Editing a nanobody against a helical surface of FlgN

The nanobody covered a largely helical surface of the FlgN protein from Candidatus Kryptonia, where leucines, isoleucines and a glutamine lay among charged, mostly acidic side chains.

Target sequence: MESAKAKELLLEFKDKLKLFKSIAKEKQTAIIEFDHDRLEDIIGQEELLLEEISELEKKFISDFGRNNLKTLIEDNVELKMLRTDLEREIEEIKKLSAENKYLISHSLVFVRKLIELYGGENKINVKV

Starting nanobody: EVQLVESGGGLVQAGGSLRLSCVASGIDIGKSIQAWYRQPPGNERDWVATIGGKGHLLADSVKGRFTVSRDNAKNTLYLQMNSLEPEDTATYYCWDSSSNIWGQGTLVTVSS

This is the structural model for those sequences.
């Protein structure tokens, strides 16, 4: 059934997004602790998971098309609940990502202040 | 057909250790992310660990006590659990990201 296939794919999205959220929380800890090796591991896992999410989105569009999927979800209470869950997960991920970007930016400002205090030449190469 | 089968759960006293295994078939675990989750009685599934890419991650609640590993030749994922506490009591599940397949779970009970 078309609705059962859509449910399966939405549940897969939800599982991948929940893992991504867990990884984003671990990323925040790694940034705060200046744990570069852990951050590198996290980034590697993020890249793999984002690739899988991208492929899943392509499968959604290929299997259903945009207009048919919208109609299918609107006519099915269970699919509407799953869409709401996905929207919540995406919003939480956006918040964590913005917090992580803010923390990284402030770490760079701190490094720049240290450079200014010592009056040195431009000798620090900061990678992000 | 993709399958994940957990084993190694059981009853253990607080402070004890268990090693969980998750045998995969129908996929190459070396090409994706695997995760361990646990579901305490009456609660939601909680993330415990991931392995994949070039490393592994552990949730803060288990860091220093648990380790995650995999053996690609045996297509098997492991969770070594040390210094177990009663709050570690849960059904433990393995999951594979590429297939989105869950194992059936293995029960771990930690008595005080």
């Amino acid at each position: 059934m078309e609705s059962a296939k859509a449910k399966e794919l939405l549940l897969e999205f939800k599982d991948k997004l929940k893992l991504f959220k867990s990884i984003a929380k671990e990323k925040q800890t790694a940034i705060i602790e200046f744990d570069h090796d852990r951050l590198e591991d996290i980034i590697g896992q993020e890249e793999l998971l984002l690739e899988e999410i991208s492929e899943l989105e392509k499968k959604f569009i290929s299997d259903f098309g945009r207009n048919n999927l919208k109609t299918l979800i609107e006519d099915n209470v269970e699919l509407k609940m799953l869409r709401t869950d996905l929207e919540r997960e995406i919003e939480e991920i956006k918040k964590l990502s913005a917090e992580n970007k803010y923390l990284i930016s402030h770490s760079l400002v701190f490094v720049r202040k240290l450079i200014e205090l010592y009056g040195g030449e431009n000798k620090i190469n900061v990678k992000v | 057909e993709v399958q994940l089968v957990e084993s190694g759960g059981g009853l253990v006293q607080a402070g004890g250790s268990l090693r969980l295994s998750c045998v995969a078939s129908g996929i190459d675990i070396g090409k994706s992310i695997q995760a361990w989750y646990r579901q305490p009685p009456g609660n939601e599934r909680d993330w415990v660990a991931t392995i994949g890419g070039k490393g592994h991650l552990l949730a803060d609640s288990v860091k220093g006590r648990f380790t995650v590993s995999r053996d690609n030749a045996k297509n098997t994922l492991y969770l070594q659990m040390n210094s177990l506490e009663p709050e570690d009591t849960a059904t433990y599940y393995c999951w594979d990201s590429s297939s989105n397949i869950w194992g059936q779970g293995t029960l771990v009970t930690v008595s005080s």

All structures, and all judgments of whether an edit strengthened, weakened or maintained binding, were computed rather than measured. Residues were numbered sequentially along each chain, not by an antibody scheme.

Initially, the binder's CDR2 hydrogen-bonded to target Gln45 through Thr50 and the backbones of Gly52 and Gly55, while binder Ile33 and Leu57 packed against the same glutamine. CDR3 reached target Glu12, Asp15, Lys16, Leu19 and Glu52. Each design below edited the parent, meaning the best nanobody up to that point.

With p.Gly52Asp/p.Ala59Tyr, both in CDR2, predicted affinity rose. Position 52 exchanged its backbone hydrogen bond for packing against target Gln45 and Leu48, whereas Tyr59, like the alanine, only grazed target Glu26. Binder Leu57 lost its contact with target Ile23. The new packing may have helped, although neither edit was tested alone. This design became the parent.

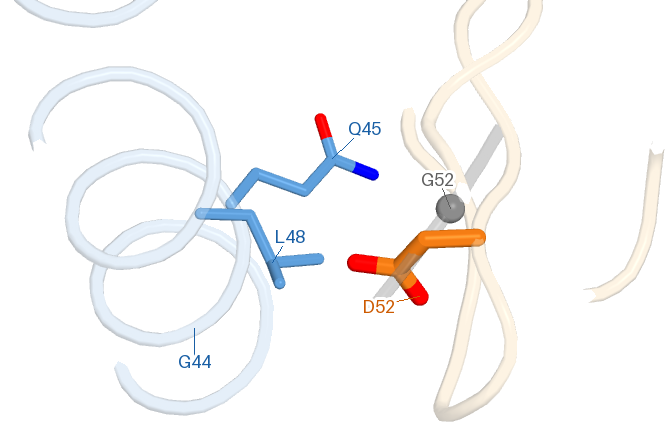
The p.Gly52Asp site, with the old residue in gray, the new side chain in orange and target Gly44, Gln45 and Leu48 in blue. These views use one predicted model apiece and draw its polar contacts as dashes; the discussion ignores those that don't recur across predictions.

The edits p.Thr50Val/p.Leu57Thr caused a steep fall in predicted affinity. In the parent, Thr50 lay against target Leu19 and hydrogen-bonded to Gln45, while Leu57 covered target Ile42 and Gln45. Valine lacks the hydroxyl and threonine offers less nonpolar surface than leucine, so either could have hurt, but no reliable complex emerged to examine.

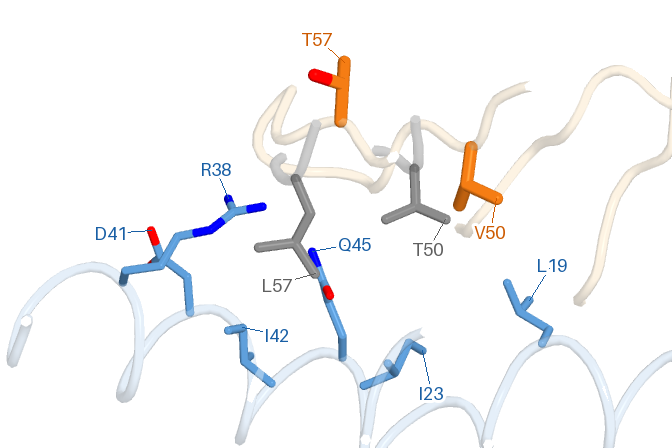
The edits p.Thr50Val/p.Leu57Thr near target Leu19, Ile23, Ile42 and Gln45.

For p.Gly55Thr/p.Ser98Arg, predicted affinity fell sharply, and the binder could not be placed with confidence. Gly55 had lightly touched target Asp41 and Gln45, and Ser98 in CDR3 had skimmed target Glu12, Lys16 and Glu52. Such marginal contacts did not explain the loss.

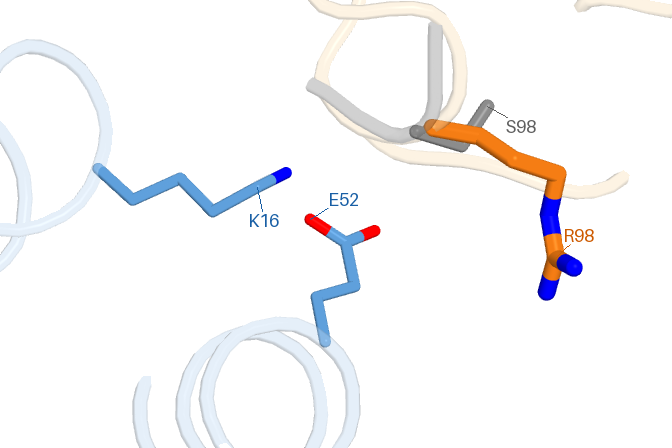
The edit p.Ser98Arg, overlaid on the parent's pose, beside target Lys16 and Glu52.

Combining p.Thr50Ile/p.Ser97Phe lowered predicted affinity greatly and left the binding geometry uncertain. Both edits replaced a hydroxyl with nonpolar bulk, plausibly breaking the hydrogen bonds from Thr50 to target Gln45 and from Ser97 to target Glu52. Their separate costs were unknown.

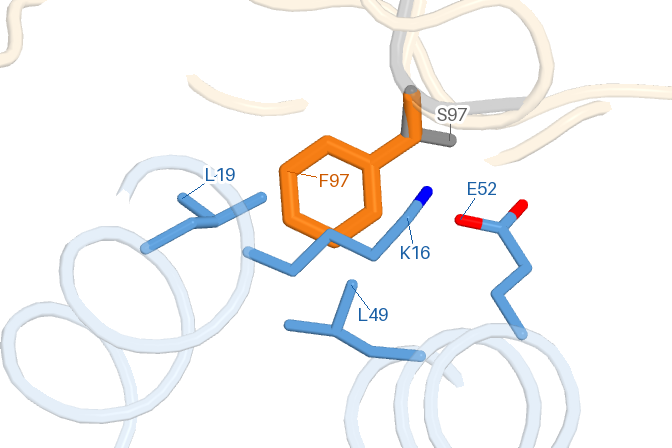
The edit p.Ser97Phe on the parent's pose, with target Lys16, Leu19, Leu49 and Glu52.

The design carrying p.Ile33Asn/p.Asn100Tyr fell far below the parent in predicted affinity. Ile33 in CDR1 had packed against target Gln45 and Leu48, while Asn100 in CDR3 had contacted target Glu12 and hydrogen-bonded to Asp15. Asparagine may have been too polar for the first site, or tyrosine too large for the second; there was no trustworthy structure to check.

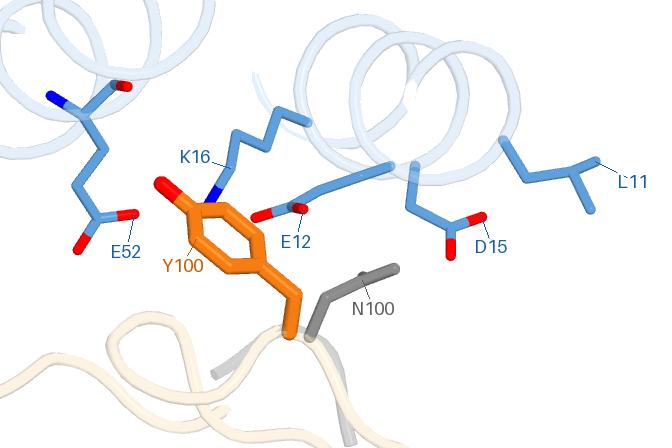
The edit p.Asn100Tyr on the parent's pose, near target Glu12, Asp15 and Lys16.

After p.His56Thr/p.Leu58Tyr in CDR2, predicted affinity fell. Position 56 still brushed target Asp41 and Gln45, and position 58 kept its backbone hydrogen bond to target Arg38, so the contacts offered no explanation.

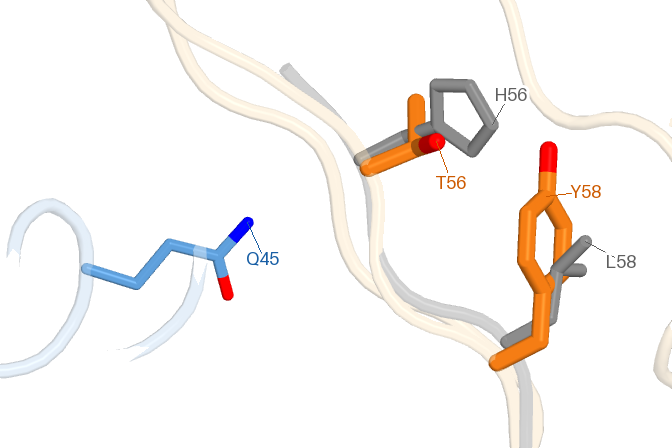
The edits p.His56Thr/p.Leu58Tyr with target Gln45.

The pair p.Thr50Gly/p.His56Arg brought a large fall in predicted affinity, with no dependable placement on FlgN. Glycine removed the side chain that had met target Leu19 and Gln45, whereas His56 had made only glancing contacts. Position 50 was thus the likelier cause, though the arginine could have contributed.

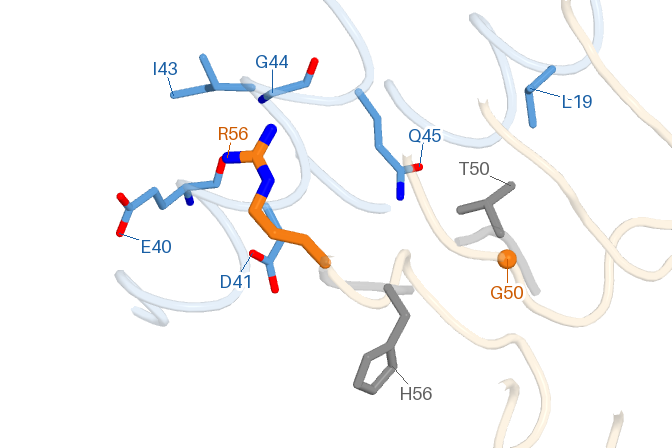
The edits p.Thr50Gly/p.His56Arg on the parent's pose, near target Leu19, Asp41 and Gln45.

Under p.Gly55Arg/p.Ser97Arg, predicted affinity dropped steeply and the complex could not be modelled reliably. Gly55 had sat near target Asp41, and Ser97 had hydrogen-bonded to target Glu52 and, through its backbone, Lys16. Despite the acidic neighbours, arginine was perhaps too bulky at one or both sites.

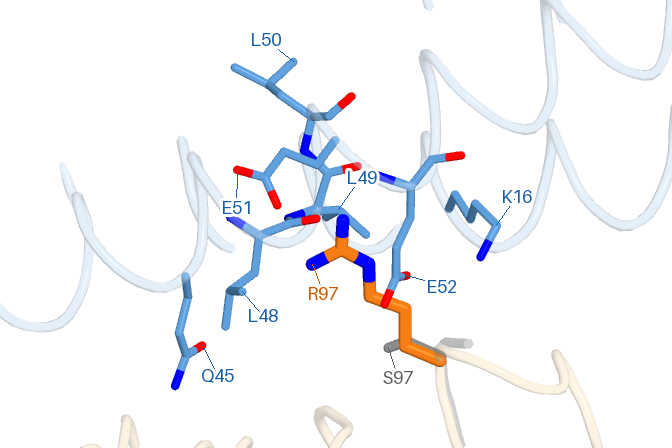
The edit p.Ser97Arg on the parent's pose, among target Lys16, Leu48, Leu49 and Glu52.

On its own, p.Leu58Tyr lowered predicted affinity. The backbone hydrogen bond to target Arg38 gave way to faint contacts with Glu26 and Arg38, and binder Asn100 stopped packing against target Asp15. Because that bond had survived in the earlier Tyr58 design, which also fared worse, its loss was at most a partial explanation.

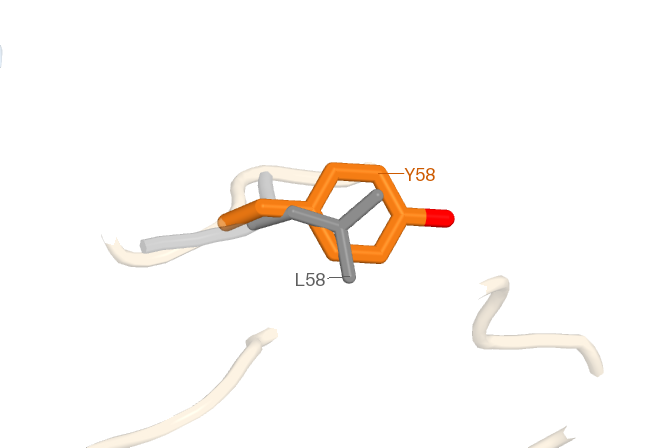
The edit p.Leu58Tyr, with no target residue close enough to draw.

The single edit p.Leu57Tyr left predicted affinity about level. Leucine's packing against target Ile42 and Gln45 became light contact with Asp41 and Gln45, and binder Asn100 lost its hold on target Asp15. In possible compensation, binder Asp52 gained a hydrogen bond to target Gln45, and binder Lys54 settled against target Leu48. The parent was retained.

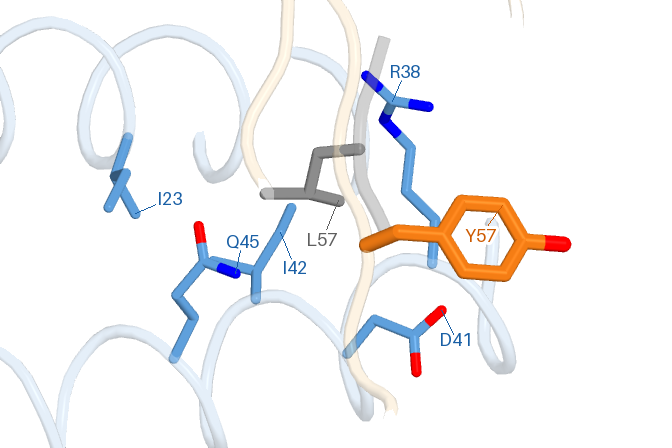
The edit p.Leu57Tyr beside target Ile23, Asp41, Ile42 and Gln45.

With p.Asp52Leu/p.Ser98Lys, predicted affinity fell. Leu52 packed against target Gln45 but no longer Leu48, and Lys98 only skimmed target Lys16 and Glu52. Binder Asn100 lost its bond and packing to target Asp15, binder Leu57 replaced Trp47 against target Glu26, and binder Ser97 gained a hydrogen bond to target Lys16. The losses apparently outweighed the gains.

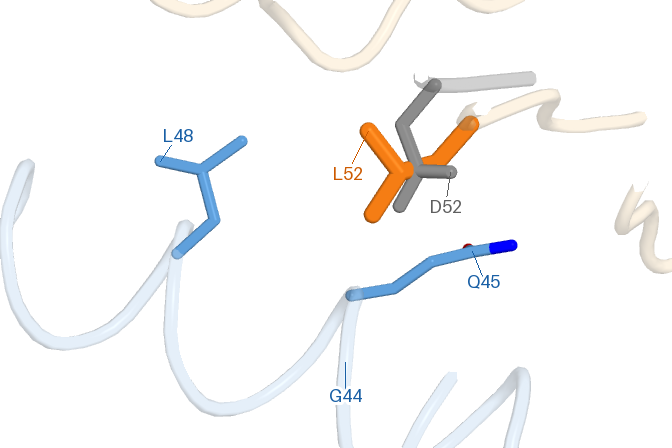
The edit p.Asp52Leu beside target Gly44, Gln45 and Leu48.

Introducing p.Ile33Ser/p.Asp52Phe sent predicted affinity far down and yielded no credible bound arrangement. Both parent residues had rested against target Gln45 and Leu48, so shrinking one while enlarging the other may have spoiled a shared fit.

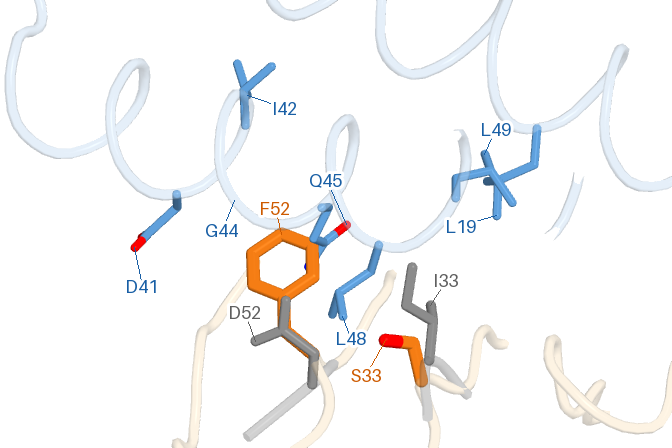
The edits p.Ile33Ser/p.Asp52Phe on the parent's pose, with target Leu19, Gln45, Leu48 and Leu49.

Tested alone, p.Gly55Thr made predicted affinity fall sharply, leaving the binder's placement unresolved. This edit could therefore account for the earlier loss alongside p.Ser98Arg. Since Gly55 scarcely contacted target Asp41 and Gln45, the loop probably depended on glycine's small size or unusual backbone freedom.

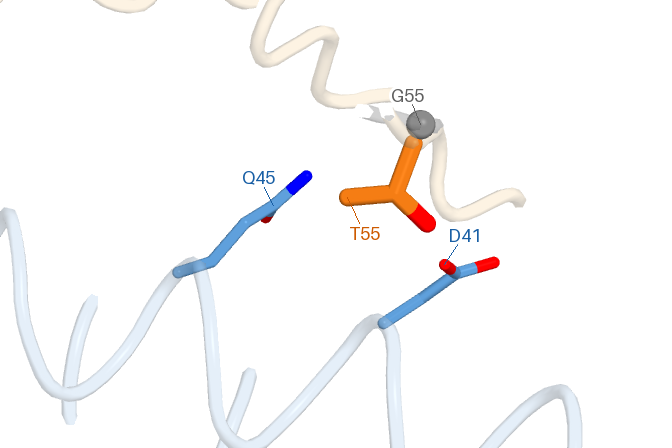
The edit p.Gly55Thr on the parent's pose, near target Asp41 and Gln45.

The edits p.Tyr59Pro/p.Ser98Lys raised predicted affinity, and both entered the parent. Each position kept its light contacts and added another, Pro59 with target Arg38 and Lys98 with target Glu55. Meanwhile, binder Asn100 lost packing against target Asp15, and binder Asp60 approached the like-charged target Glu33. Lysine may have complemented the nearby glutamates, or proline steadied the backbone, but neither effect was isolated.

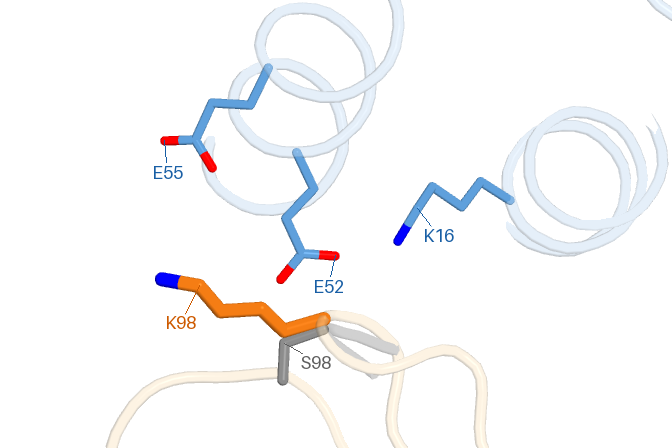
The edit p.Ser98Lys with target Lys16, Glu52 and Glu55.

On this new parent, p.Leu57Tyr/p.Ser97Thr produced a fall in predicted affinity. Tyr57 kept leucine's packing and added hydrogen bonds to the backbone of target Asp41 and Ile42, Thr97 preserved serine's bonds, and binder Trp95 gained packing against target Asp15 and Lys16. However, the hydrogen bonds from binder Leu58 to target Arg38 and from binder Trp102 to target Asp15 disappeared, which may have cost more.

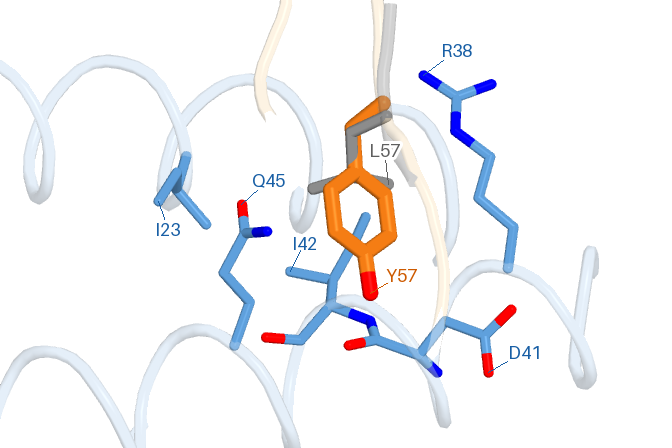
The edit p.Leu57Tyr among target Arg38, Asp41, Ile42 and Gln45.

Following p.Lys54Ile in CDR2, predicted affinity fell heavily, and no convincing complex formed in the model. Lys54 had only grazed target Asp41, so direct contact explained little. Lost attraction to the acidic surface or a disturbed loop were both possible.

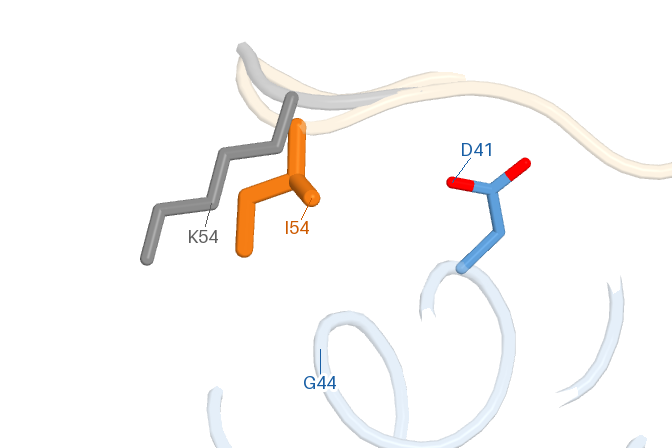
The edit p.Lys54Ile on the parent's pose, near target Asp41 and Gly44.

With p.Thr50Ser, predicted affinity rose, and the edit was kept. Serine gave up threonine's packing against target Leu19 but retained the hydrogen bond to Gln45 and added another through its backbone. Binder Trp95 also gained packing against target Asp15. Dropping the methyl group while keeping the hydroxyl may have allowed a closer fit.

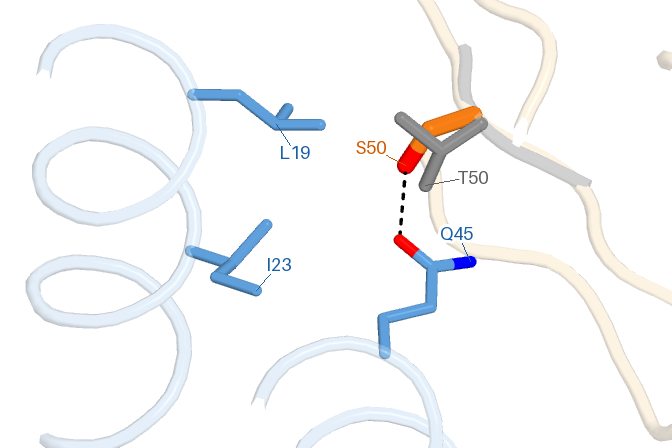
The edit p.Thr50Ser beside target Leu19, Ile23 and Gln45.

The best design overall carried p.Thr50Ser/p.Gly52Asp/p.Ala59Pro/p.Ser98Lys relative to the start, with far higher predicted affinity and a confidently modelled interface.

Final nanobody: EVQLVESGGGLVQAGGSLRLSCVASGIDIGKSIQAWYRQPPGNERDWVASIDGKGHLLPDSVKGRFTVSRDNAKNTLYLQMNSLEPEDTATYYCWDSKSNIWGQGTLVTVSS

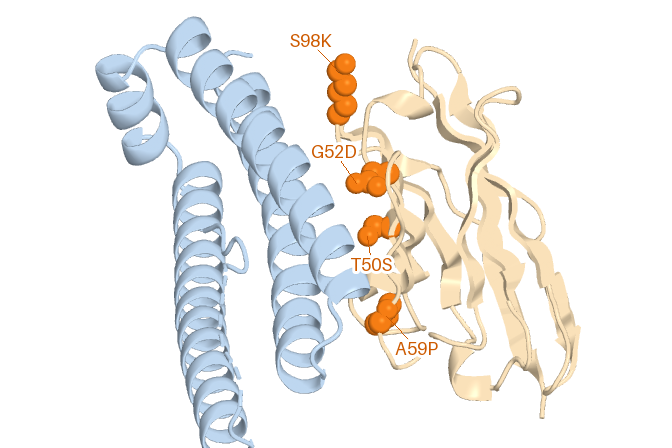
The whole final complex, with the target pale blue, the binder pale orange and side chains that differ from the start as orange spheres.

Taken together, the predictions favored a binder that surrounded target Gln45, with a small hydroxyl side chain at position 50, preferably serine, and aspartate at 52. Nonpolar packing came from binder Ile33 on target Leu19, Leu48 and Leu49, binder Trp47 on target Leu19 and Ile23, and binder Leu57 on target Ile23 and Ile42. Binder Trp95, Asn100 and Trp102 held target Asp15, while the small, polar Ser97 bonded to target Lys16 and Glu52. At the margins, the predictions favored Pro59 and Lys98 as a pair, along with keeping Lys54, Gly55 and Leu58. They disfavored isoleucine at 54, threonine at 55 and tyrosine at 58 and, on the evidence of paired edits only, removal of the hydroxyl at 50, polar residues at 33, large nonpolar residues at 52 and added bulk at 97.